# Nanobody mutations against a FlgN family protein

The target was a FlgN family protein from Desulfonatronospira.

Target sequence: MDIMAGLKRQKLALKLLHLLLQEEYAALMNNQPDKVSSLEFSLQELVRQMIREKEDVINAVQEAGFEGLGDYISSLDKKRAQKHMDLMNQLQDEEKKMALQAMKNATMAKALSDQSTALAREFFQQVSPRKPDTYSADGRRYAELSREGGFIRGRM

Starting nanobody, numbered sequentially along the chain: EVQLVESGGGLVQPGGSLRLSCAASGRTDSINFLGWFRQAPGQEREFVALILLASGATDYSDSAKGRFTISRDNAKNTVYLQMNSLKPEDTGVYFCAAFAVPPPFRDYWGQGTQVTVSS

Predicted complex (target, then binder):
């Protein structure tokens, strides 16, 4: 595996993730729950693949005989080492931007979930029975995503 | 299973404009993003512009902001890159890219079109 190519692919994936999070924030603000659910699926799958590909980069570094990416970069000539360092700084910047957007989304989703819980409580007081299996699965998934501070939670 | 064909490259003077096109065909229903990347001789391929097909939301590299515009024509399965105020450092091969986000994450690339900015 080409380590530089793997790192560039992670930078690309972070850009895609950030744009999807911005779209999710807009869908939250416009009360579009079906769109939010679709975006959350894409976000979770992208994050899962990013984790696997990050592990692939780490494994490639270790197979080359280095303990970590820092040790690998230290073994390179000055020009190549600088290219890797610049890319790592760009990755860190993209990660910070993504994390800030994810936190913003999480705060919004929690506020909307709290409203939905209050409305559901009022509906139950009117003694209109629900079909628990259908609503419970959907409602629990919403509440869990909101409680964990955003829609990037799943199996991460 | 997704084919991307770029066109519109050429030789242009500094300050000039070009419009690149990328026609997508095949199983395009799964594609979430279309974008443009470029590669100068001896350099790594770098991001230029990206569009999310569902909403039309866009992102640009710092060097492209304010000069380049990505857009699409849904009726033709085509994405465009309008490049204005071109500079010699914009010279390179421009690649169209498509990304599917649902599993697995997949990327598809075109063959590239040459853009040369020279007096």
């Amino acid at each position: 595996m080409d380590i530089m190519a793997g790192l560039k692919r992670q930078k690309l994936a972070l850009k895609l993730l950030h744009l999807l999070l911005q779209e999710e924030y807009a869908a939250l603000m416009n009360n579009q729950p079906d769109k939010v659910s679709s975006l959350e699926f894409s976000l979770q799958e992208l994050v899962r693949q990013m984790i696997r590909e990050k592990e692939d980069v780490i494994n490639a570094v270790q197979e080359a005989g280095f303990e970590g990416l820092g040790d690998y970069i230290s073994s390179l000539d000055k020009k190549r080492a600088q290219k890797h360092m610049d890319l790592m700084n760009q990755l860190q910047d993209e990660e910070k931007k993504m994390a800030l957007q994810a936190m913003k989304n999480a705060t919004m989703a929690k506020a909307l979930s709290d409203q939905s819980t209050a409305l559901a409580r009022e509906f139950f007081q009117q003694v209109s029975p629900r079909k628990p299996d259908t609503y419970s699965a959907d409602g629990r998934r919403y509440a869990e995503l909101s409680r964990e501070g955003g829609f990037i939670r799943g199996r991460m | 299973e997704v084919q991307l064909v770029e066109s519109g490259g050429g030789l242009v003077q500094p300050g000039g404009s070009l419009r690149l096109s990328c026609a997508a065909s095949g199983r395009t229903d799964s594609i979430n993003f279309l974008g443009w990347f470029r590669q100068a001789p001896g350099q790594e391929r770098e991001f230029v512009a990206l569009i999310l097909l569902a909403s039309g939301a866009t992102d640009y590299s710092d060097s492209a902001k304010g000069r380049f515009t990505i857009s699409r024509d849904n009726a033709k399965n085509t994405v465009y890159l309008q490049m204005n105020s071109l500079k010699p450092e914009d010279t390179g091969v421009y690649f169209c890219a498509a990304f599917a986000v649902p599993p697995p994450f997949r990327d598809y690339w075109g063959q590239g079109t040459q853009v040369t900015v020279s007096s």

All structures and binding outcomes here were computed rather than measured.

## Design 1: Ala57Ile/Pro104Asn

Versus the starting nanobody, Ala57Ile/Pro104Asn was predicted to bind far better. The starting sequence could not be placed reliably on the target. Now Ile57, in CDR2, rested against target Leu19, Gln22 and Glu23, while Asn104, in CDR3, only grazed target Glu45. Isoleucine offers more nonpolar surface than alanine, and removing a proline can free a loop, so either mutation may have helped. This became the working design.

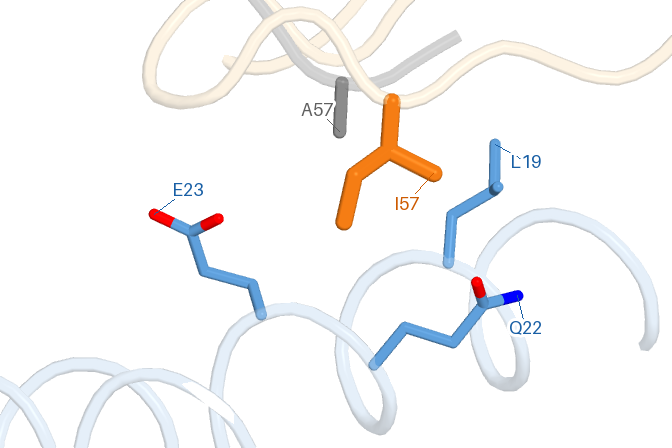
Ala57Ile, with the old side chain in gray, the new one in orange, and target Leu19, Gln22 and Glu23 in blue. These views use one predicted model apiece and draw its polar contacts as dashes; the text goes by what most predictions agree on, which may be fewer bonds.

## Design 2: Val101Ile/Asp107Glu

The computed verdict on Val101Ile/Asp107Glu, both in CDR3, was beneficial. Val101 had touched target Ser42 and Glu45, with a backbone hydrogen bond to Ser42. Ile101 lacked that bond but kept both contacts and also reached target Leu46. Glu107 preserved the salt bridge to target Arg9, while binder Pro102 lost contact with Ser42. Extra hydrophobic packing or the longer acid could explain the gain, and both mutations were carried forward.

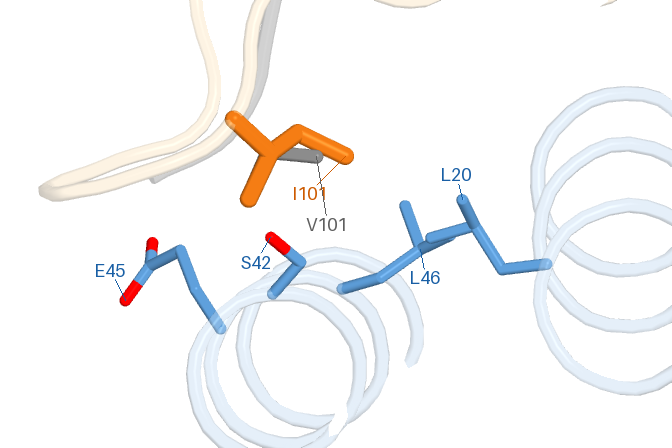
Val101Ile beside target Leu20, Ser42, Glu45 and Leu46.

## Design 3: Phe99Leu/Asn104Arg

Predicted affinity after Phe99Leu/Asn104Arg was sharply reduced. In CDR3, Phe99 had covered target Leu12 and Leu16, and Asn104 had brushed target Glu45. The variant gave no dependable complex to inspect. Leucine may have been too small to replace the ring, although the bulky, charged arginine could also have interfered. Neither mutation was kept.

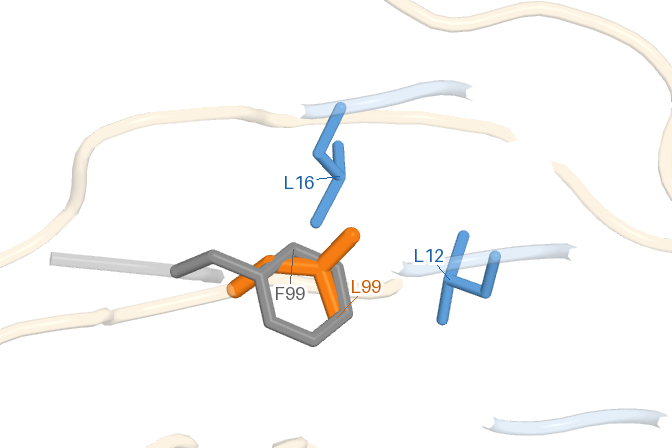
Phe99Leu with target Leu12 and Leu16.

## Design 4: Ser55Gln/Glu107Asp

Compared with the working design, Ser55Gln/Glu107Asp was expected to bind far worse. Gln55, in CDR2, lay against target Glu23 just as serine had, and Asp107 paired with target Arg9 just as glutamate had. The contacts therefore did not explain the loss. The working design retained Ser55 and Glu107.

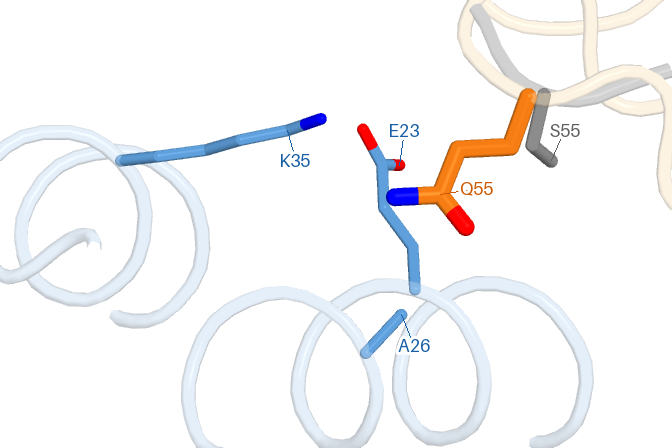
Ser55Gln near target Glu23, Ala26 and Lys35.

## Design 5: Asp59Thr/Phe99Val

Modelling judged Asp59Thr/Phe99Val strongly detrimental. Asp59, in CDR2, had formed a salt bridge with target Lys15, whereas Thr59 hydrogen-bonded to target Glu23. Val99 still reached target Leu16 but no longer Leu12.

The nanobody also shifted. Its Phe33 moved from target Leu19 to Leu46, its Phe47 from target Lys15 to Leu19, and its Glu44 from target Lys8 to Lys11. Losing the charge, the ring or both may have let it slide, and the pair was discarded.

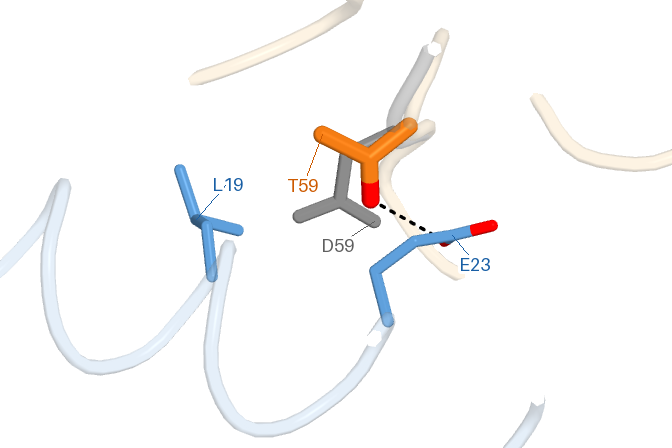
Asp59Thr with target Leu19 and Glu23, the old binder laid onto the new pose.

## Design 6: Asp59Lys/Phe99Tyr

After Asp59Lys/Phe99Tyr, computed affinity fell steeply, and no reliable binding arrangement emerged. Lysine put a positive charge where Asp59 had paired with target Lys15, so repulsion was a plausible cause. Tyrosine preserved the ring that had covered target Leu12 and Leu16, but its own effect could not be read from this pair. The working design stood.

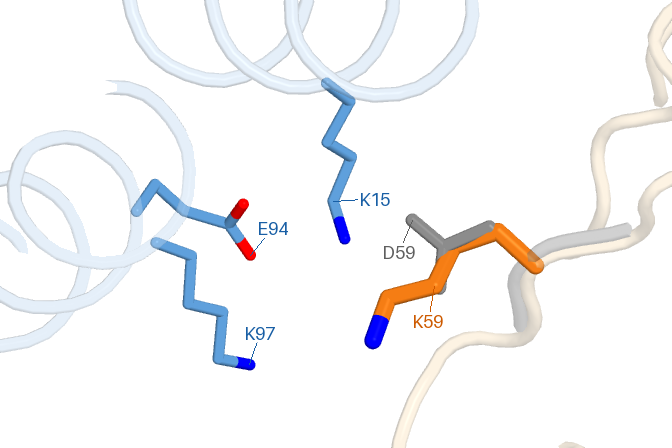
Asp59Lys laid onto the earlier design's pose, with target Lys15, Glu94 and Lys97.

## Design 7: Leu50Phe/Ser55Thr

Against the working design, Leu50Phe/Ser55Thr was predicted to bind much more weakly. In CDR2, Leu50 had nestled against target Leu16 and Leu19, and Ser55 against target Glu23. The variant had no well-defined position on the target. A rigid ring may not fit where a leucine packs closely, though threonine's extra methyl group could also have caused crowding. Both mutations were dropped.

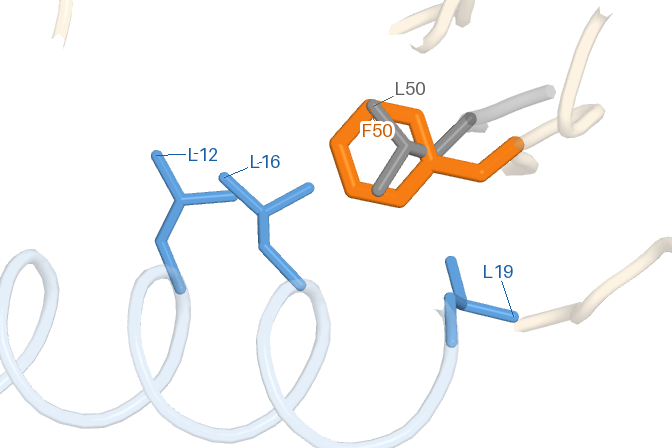
Leu50Phe beside target Leu12, Leu16 and Leu19.

## Design 8: Asp59Ser

The prediction for Asp59Ser alone was strongly unfavorable. The salt bridge to target Lys15 gave way to packing and a hydrogen bond with target Glu23, and the nanobody moved. Binder Phe33 lost target Leu19, binder Glu44 lost target Lys8, and binder Phe47 traded target Lys15 for Leu19, while binder Ile57 picked up target Lys35 and Leu39.

This single mutation isolated the importance of Asp59, whose charge probably helped hold the binder in register. The aspartate stayed.

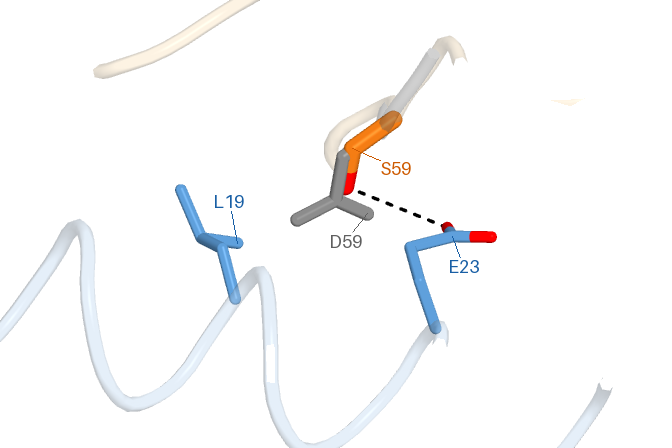
Asp59Ser with target Leu19 and Glu23, the old binder superimposed on the new pose.

## Design 9: Phe99Tyr/Phe105Tyr

Predicted affinity improved after Phe99Tyr/Phe105Tyr. Tyr99 covered target Leu12 and Leu16 as phenylalanine had. Farther along CDR3, Tyr105 kept contact with target Leu46 and Gln49, lost Leu16, and gained a backbone hydrogen bond with Glu45.

Both mutations preserved a ring and added a hydroxyl, which may suit a hydrophobic patch with polar borders. Neither could be credited separately, but the result pointed to Lys59 as the likelier problem in design 6. Both tyrosines entered the working design.

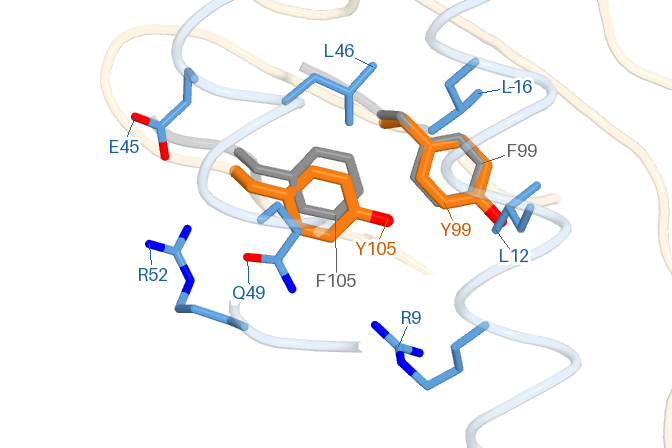
Phe105Tyr and Phe99Tyr among target Leu12, Leu16, Glu45, Leu46 and Gln49.

## Design 10: Phe33Arg/Tyr105Asn

The computed verdict on Phe33Arg/Tyr105Asn was severely detrimental. Phe33, in CDR1, had sat against target Leu16, Leu19 and Leu20, and Tyr105 against target Leu46 and Gln49. Without these rings, no convincing complex formed in the model. Burying arginine among leucines is generally costly, and asparagine offers little packing surface, so either could have been responsible. Neither was adopted.

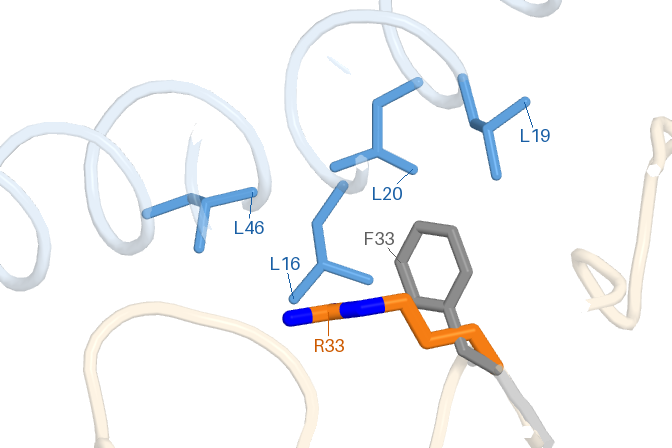
Phe33Arg placed on the earlier design's pose, with target Leu16, Leu19, Leu20 and Leu46.

## Design 11: Asp59Ser/Tyr99Arg

Relative to the working design, Asp59Ser/Tyr99Arg was expected to bind far worse, and its placement was uncertain. Asp59 had bridged to target Lys15 and touched Leu19, despite lying near the similarly charged target Glu94. Serine there had already been damaging alone. Arginine may have added a penalty by bringing charge to target Leu12 and Leu16, where Tyr99 had lain. The pair was set aside.

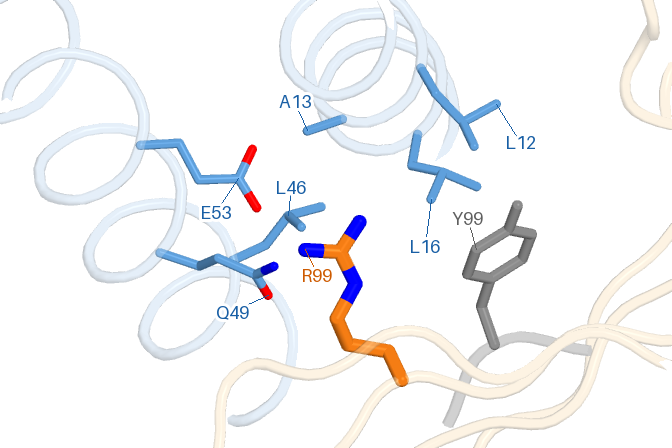
Tyr99Arg near target Leu12, Leu16, Leu46, Gln49 and Glu53.

## Design 12: Asp59Arg/Asn104Ile

Modelled affinity dropped greatly after Asp59Arg/Asn104Ile, leaving no trustworthy structure. Arg59 might in principle have paired with target Glu94, but it replaced the partner of target Lys15 with a like charge. That seemed a likelier cause than altering Asn104, which had only skimmed target Glu45, although an effect of isoleucine on loop shape remained possible. The working design was unchanged.

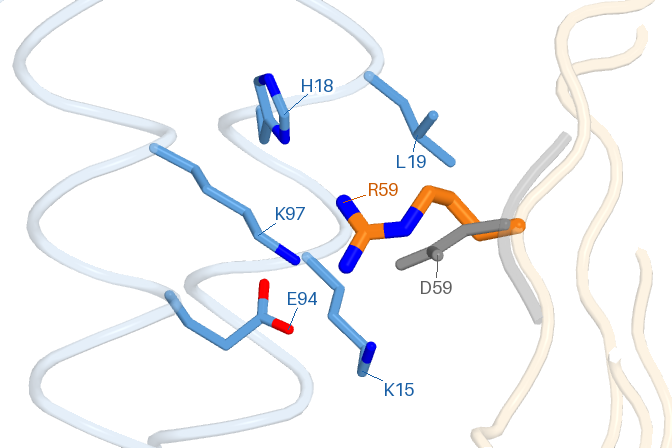
Asp59Arg overlaid on the earlier design's pose, with target Lys15, Leu19, Glu94 and Lys97.

## Design 13: Asp29Ser/Tyr105Phe

Versus the working design, Asp29Ser/Tyr105Phe was predicted to bind about equally well. Position 29, in CDR1, made no lasting target contact with either side chain. Phe105 gave up the backbone hydrogen bond with target Glu45, kept Leu46 and Gln49, and regained Leu16. The hydroxyl at 105 thus appeared dispensable, which hinted, without proving, that Tyr99 had mattered more in design 9. Neither mutation was carried forward.

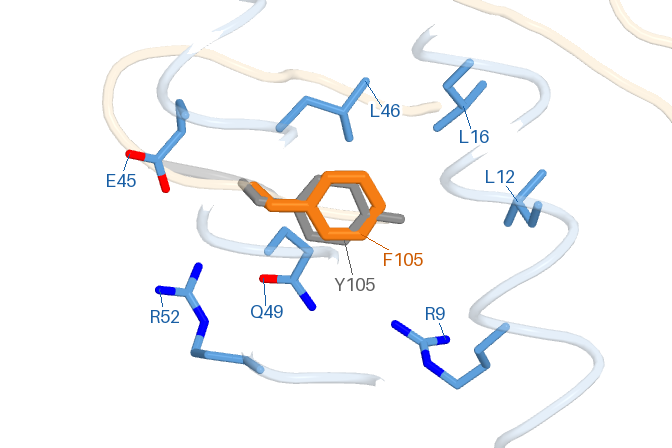
Tyr105Phe with target Leu16, Glu45, Leu46 and Gln49.

## Design 14: Ala54Met/Ile101Thr

Modelling rated Ala54Met/Ile101Thr highly detrimental and could not settle on a binding arrangement. Ala54, in CDR2, had scarcely reached target Glu23, whereas Ile101 had pressed against target Ser42, Glu45 and Leu46. The smaller, polar threonine may have weakened that packing, or methionine may have been too long for its site. The working design kept Ala54 and Ile101.

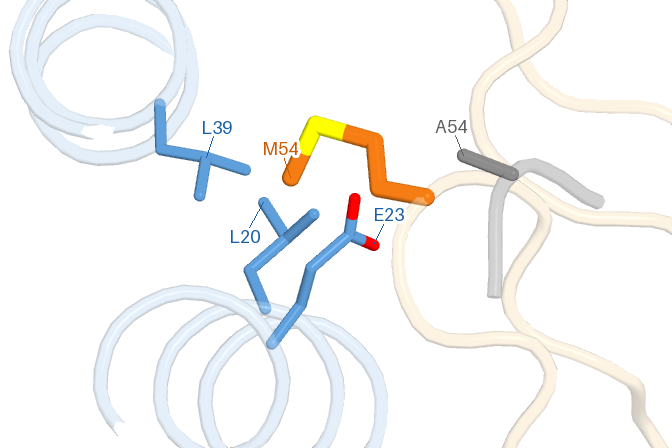
Ala54Met laid onto the earlier design's pose, near target Leu20, Glu23 and Leu39.

## Design 15: Leu50Phe/Tyr105Ile

Expected affinity after Leu50Phe/Tyr105Ile was much reduced, and the new contacts could not be assigned reliably. Leu50 had fitted against target Leu16 and Leu19, and Tyr105 had spanned target Leu46 and Gln49. This was a second loss involving Phe50 and a second involving removal of the ring at 105. Crowding at one site and lost coverage at the other were both plausible, and neither mutation was retained.

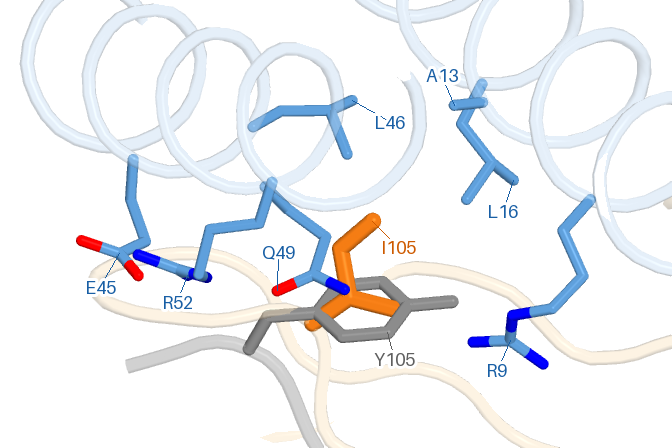
Tyr105Ile placed on the earlier design's pose, with target Leu16, Glu45, Leu46 and Gln49.

## Design 16: Pro102Leu

Compared with the working design, Pro102Leu was predicted to bind better. Pro102, in CDR3, had by this stage regained contact with target Ser42. Leucine kept that contact and extended to target Phe41. Covering this aromatic side chain probably helped, as might the greater backbone freedom. The gain came even though binder Glu107 now lay near the negative charge of target Glu53. Leu102 joined the working design.

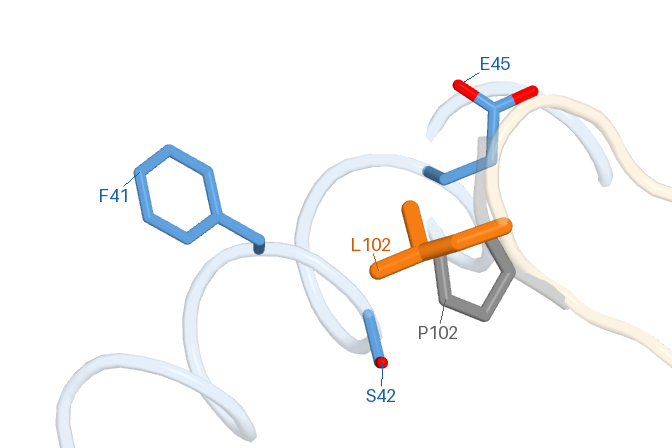
Pro102Leu beside target Phe41, Ser42 and Glu45.

## Design 17: Asn104Gly/Tyr105Phe

The computed effect of Asn104Gly/Tyr105Phe was essentially inconsequential. Gly104, like asparagine, made only glancing contact with target Glu45. Tyr105 in the working design now lay against target Leu16, Leu46 and Gln49, and Phe105 did the same. Binder Glu107 was no longer close to target Glu53, but this brought no net gain. Preserved packing probably explained the similar result, and the working design stayed as it was.

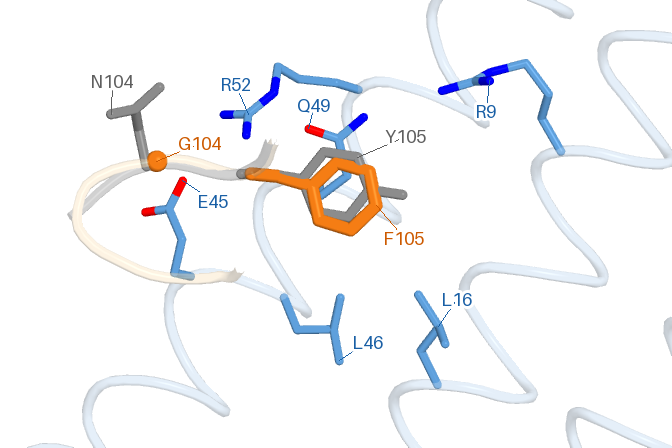
Tyr105Phe and Asn104Gly with target Leu16, Glu45, Leu46 and Gln49.

## Design 18: Asp59Tyr/Ile101Leu

After Asp59Tyr/Ile101Leu, predicted affinity was far lower, with no credible bound structure. Tyrosine removed the charge that had paired with target Lys15, in keeping with the other losses at binder position 59. Leucine, though as large as isoleucine, branches differently and may have fitted less well against target Ser42, Glu45 and Leu46. Both mutations were discarded.

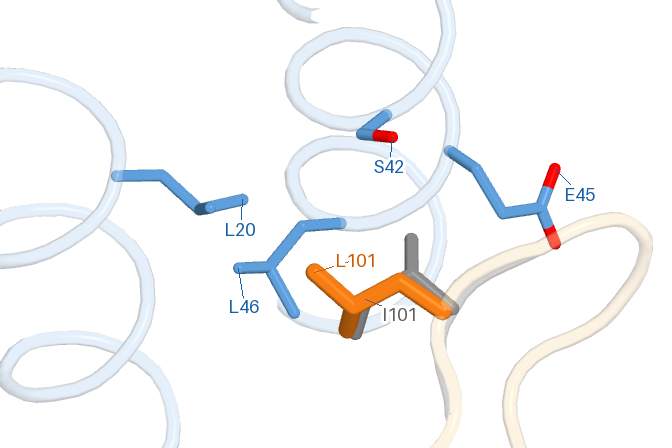
Ile101Leu overlaid on the earlier design's pose, with target Leu20, Ser42, Glu45 and Leu46.

## What this target wants from a binder

The best overall was design 16, which carried Ala57Ile/Phe99Tyr/Val101Ile/Pro102Leu/Pro104Asn/Phe105Tyr/Asp107Glu. It was predicted to bind far better than the starting nanobody, through a confidently modelled interface.

Final sequence: EVQLVESGGGLVQPGGSLRLSCAASGRTDSINFLGWFRQAPGQEREFVALILLASGITDYSDSAKGRFTISRDNAKNTVYLQMNSLKPEDTGVYFCAAYAILPNYREYWGQGTQVTVSS

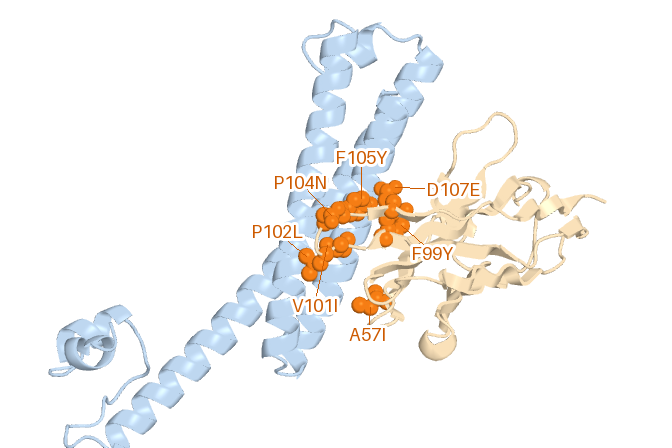
The whole final complex, with the target in pale blue, the binder in pale orange, and side chains that differ from the start as orange spheres.

The predictions favored hydrophobic cover over the target's helical Leu12, Leu16, Leu19, Leu20 and Leu46. Binder Phe33, Leu50, Tyr99 and Tyr105 supplied much of it, alongside Phe37 and Leu52, which were never varied. Aromatic rings were preferred at 99 and 105, with phenylalanine and tyrosine apparently interchangeable at 105. Around this core, the favored designs carried sizeable aliphatic side chains: Ile57 at target Leu19, Ile101 at target Leu46, and Leu102 at target Phe41.

The predictions also favored acids facing the target's basic residues. The clearest case was binder Asp59 opposite target Lys15, since every design that replaced it fared far worse. Binder Glu107 paired with target Arg9, though its advantage over aspartate was never isolated. Binder positions 29 and 104 tolerated serine and glycine, respectively.

Above all, the predictions argued against removing or reversing the charge at binder position 59. They also disfavored losing the rings at 33, 99 or 105, putting arginine against the target's leucines, enlarging residues 50, 54 or 55, and replacing Ile101 with threonine or leucine. Those further cautions were less certain, because each rested on mutations made in pairs.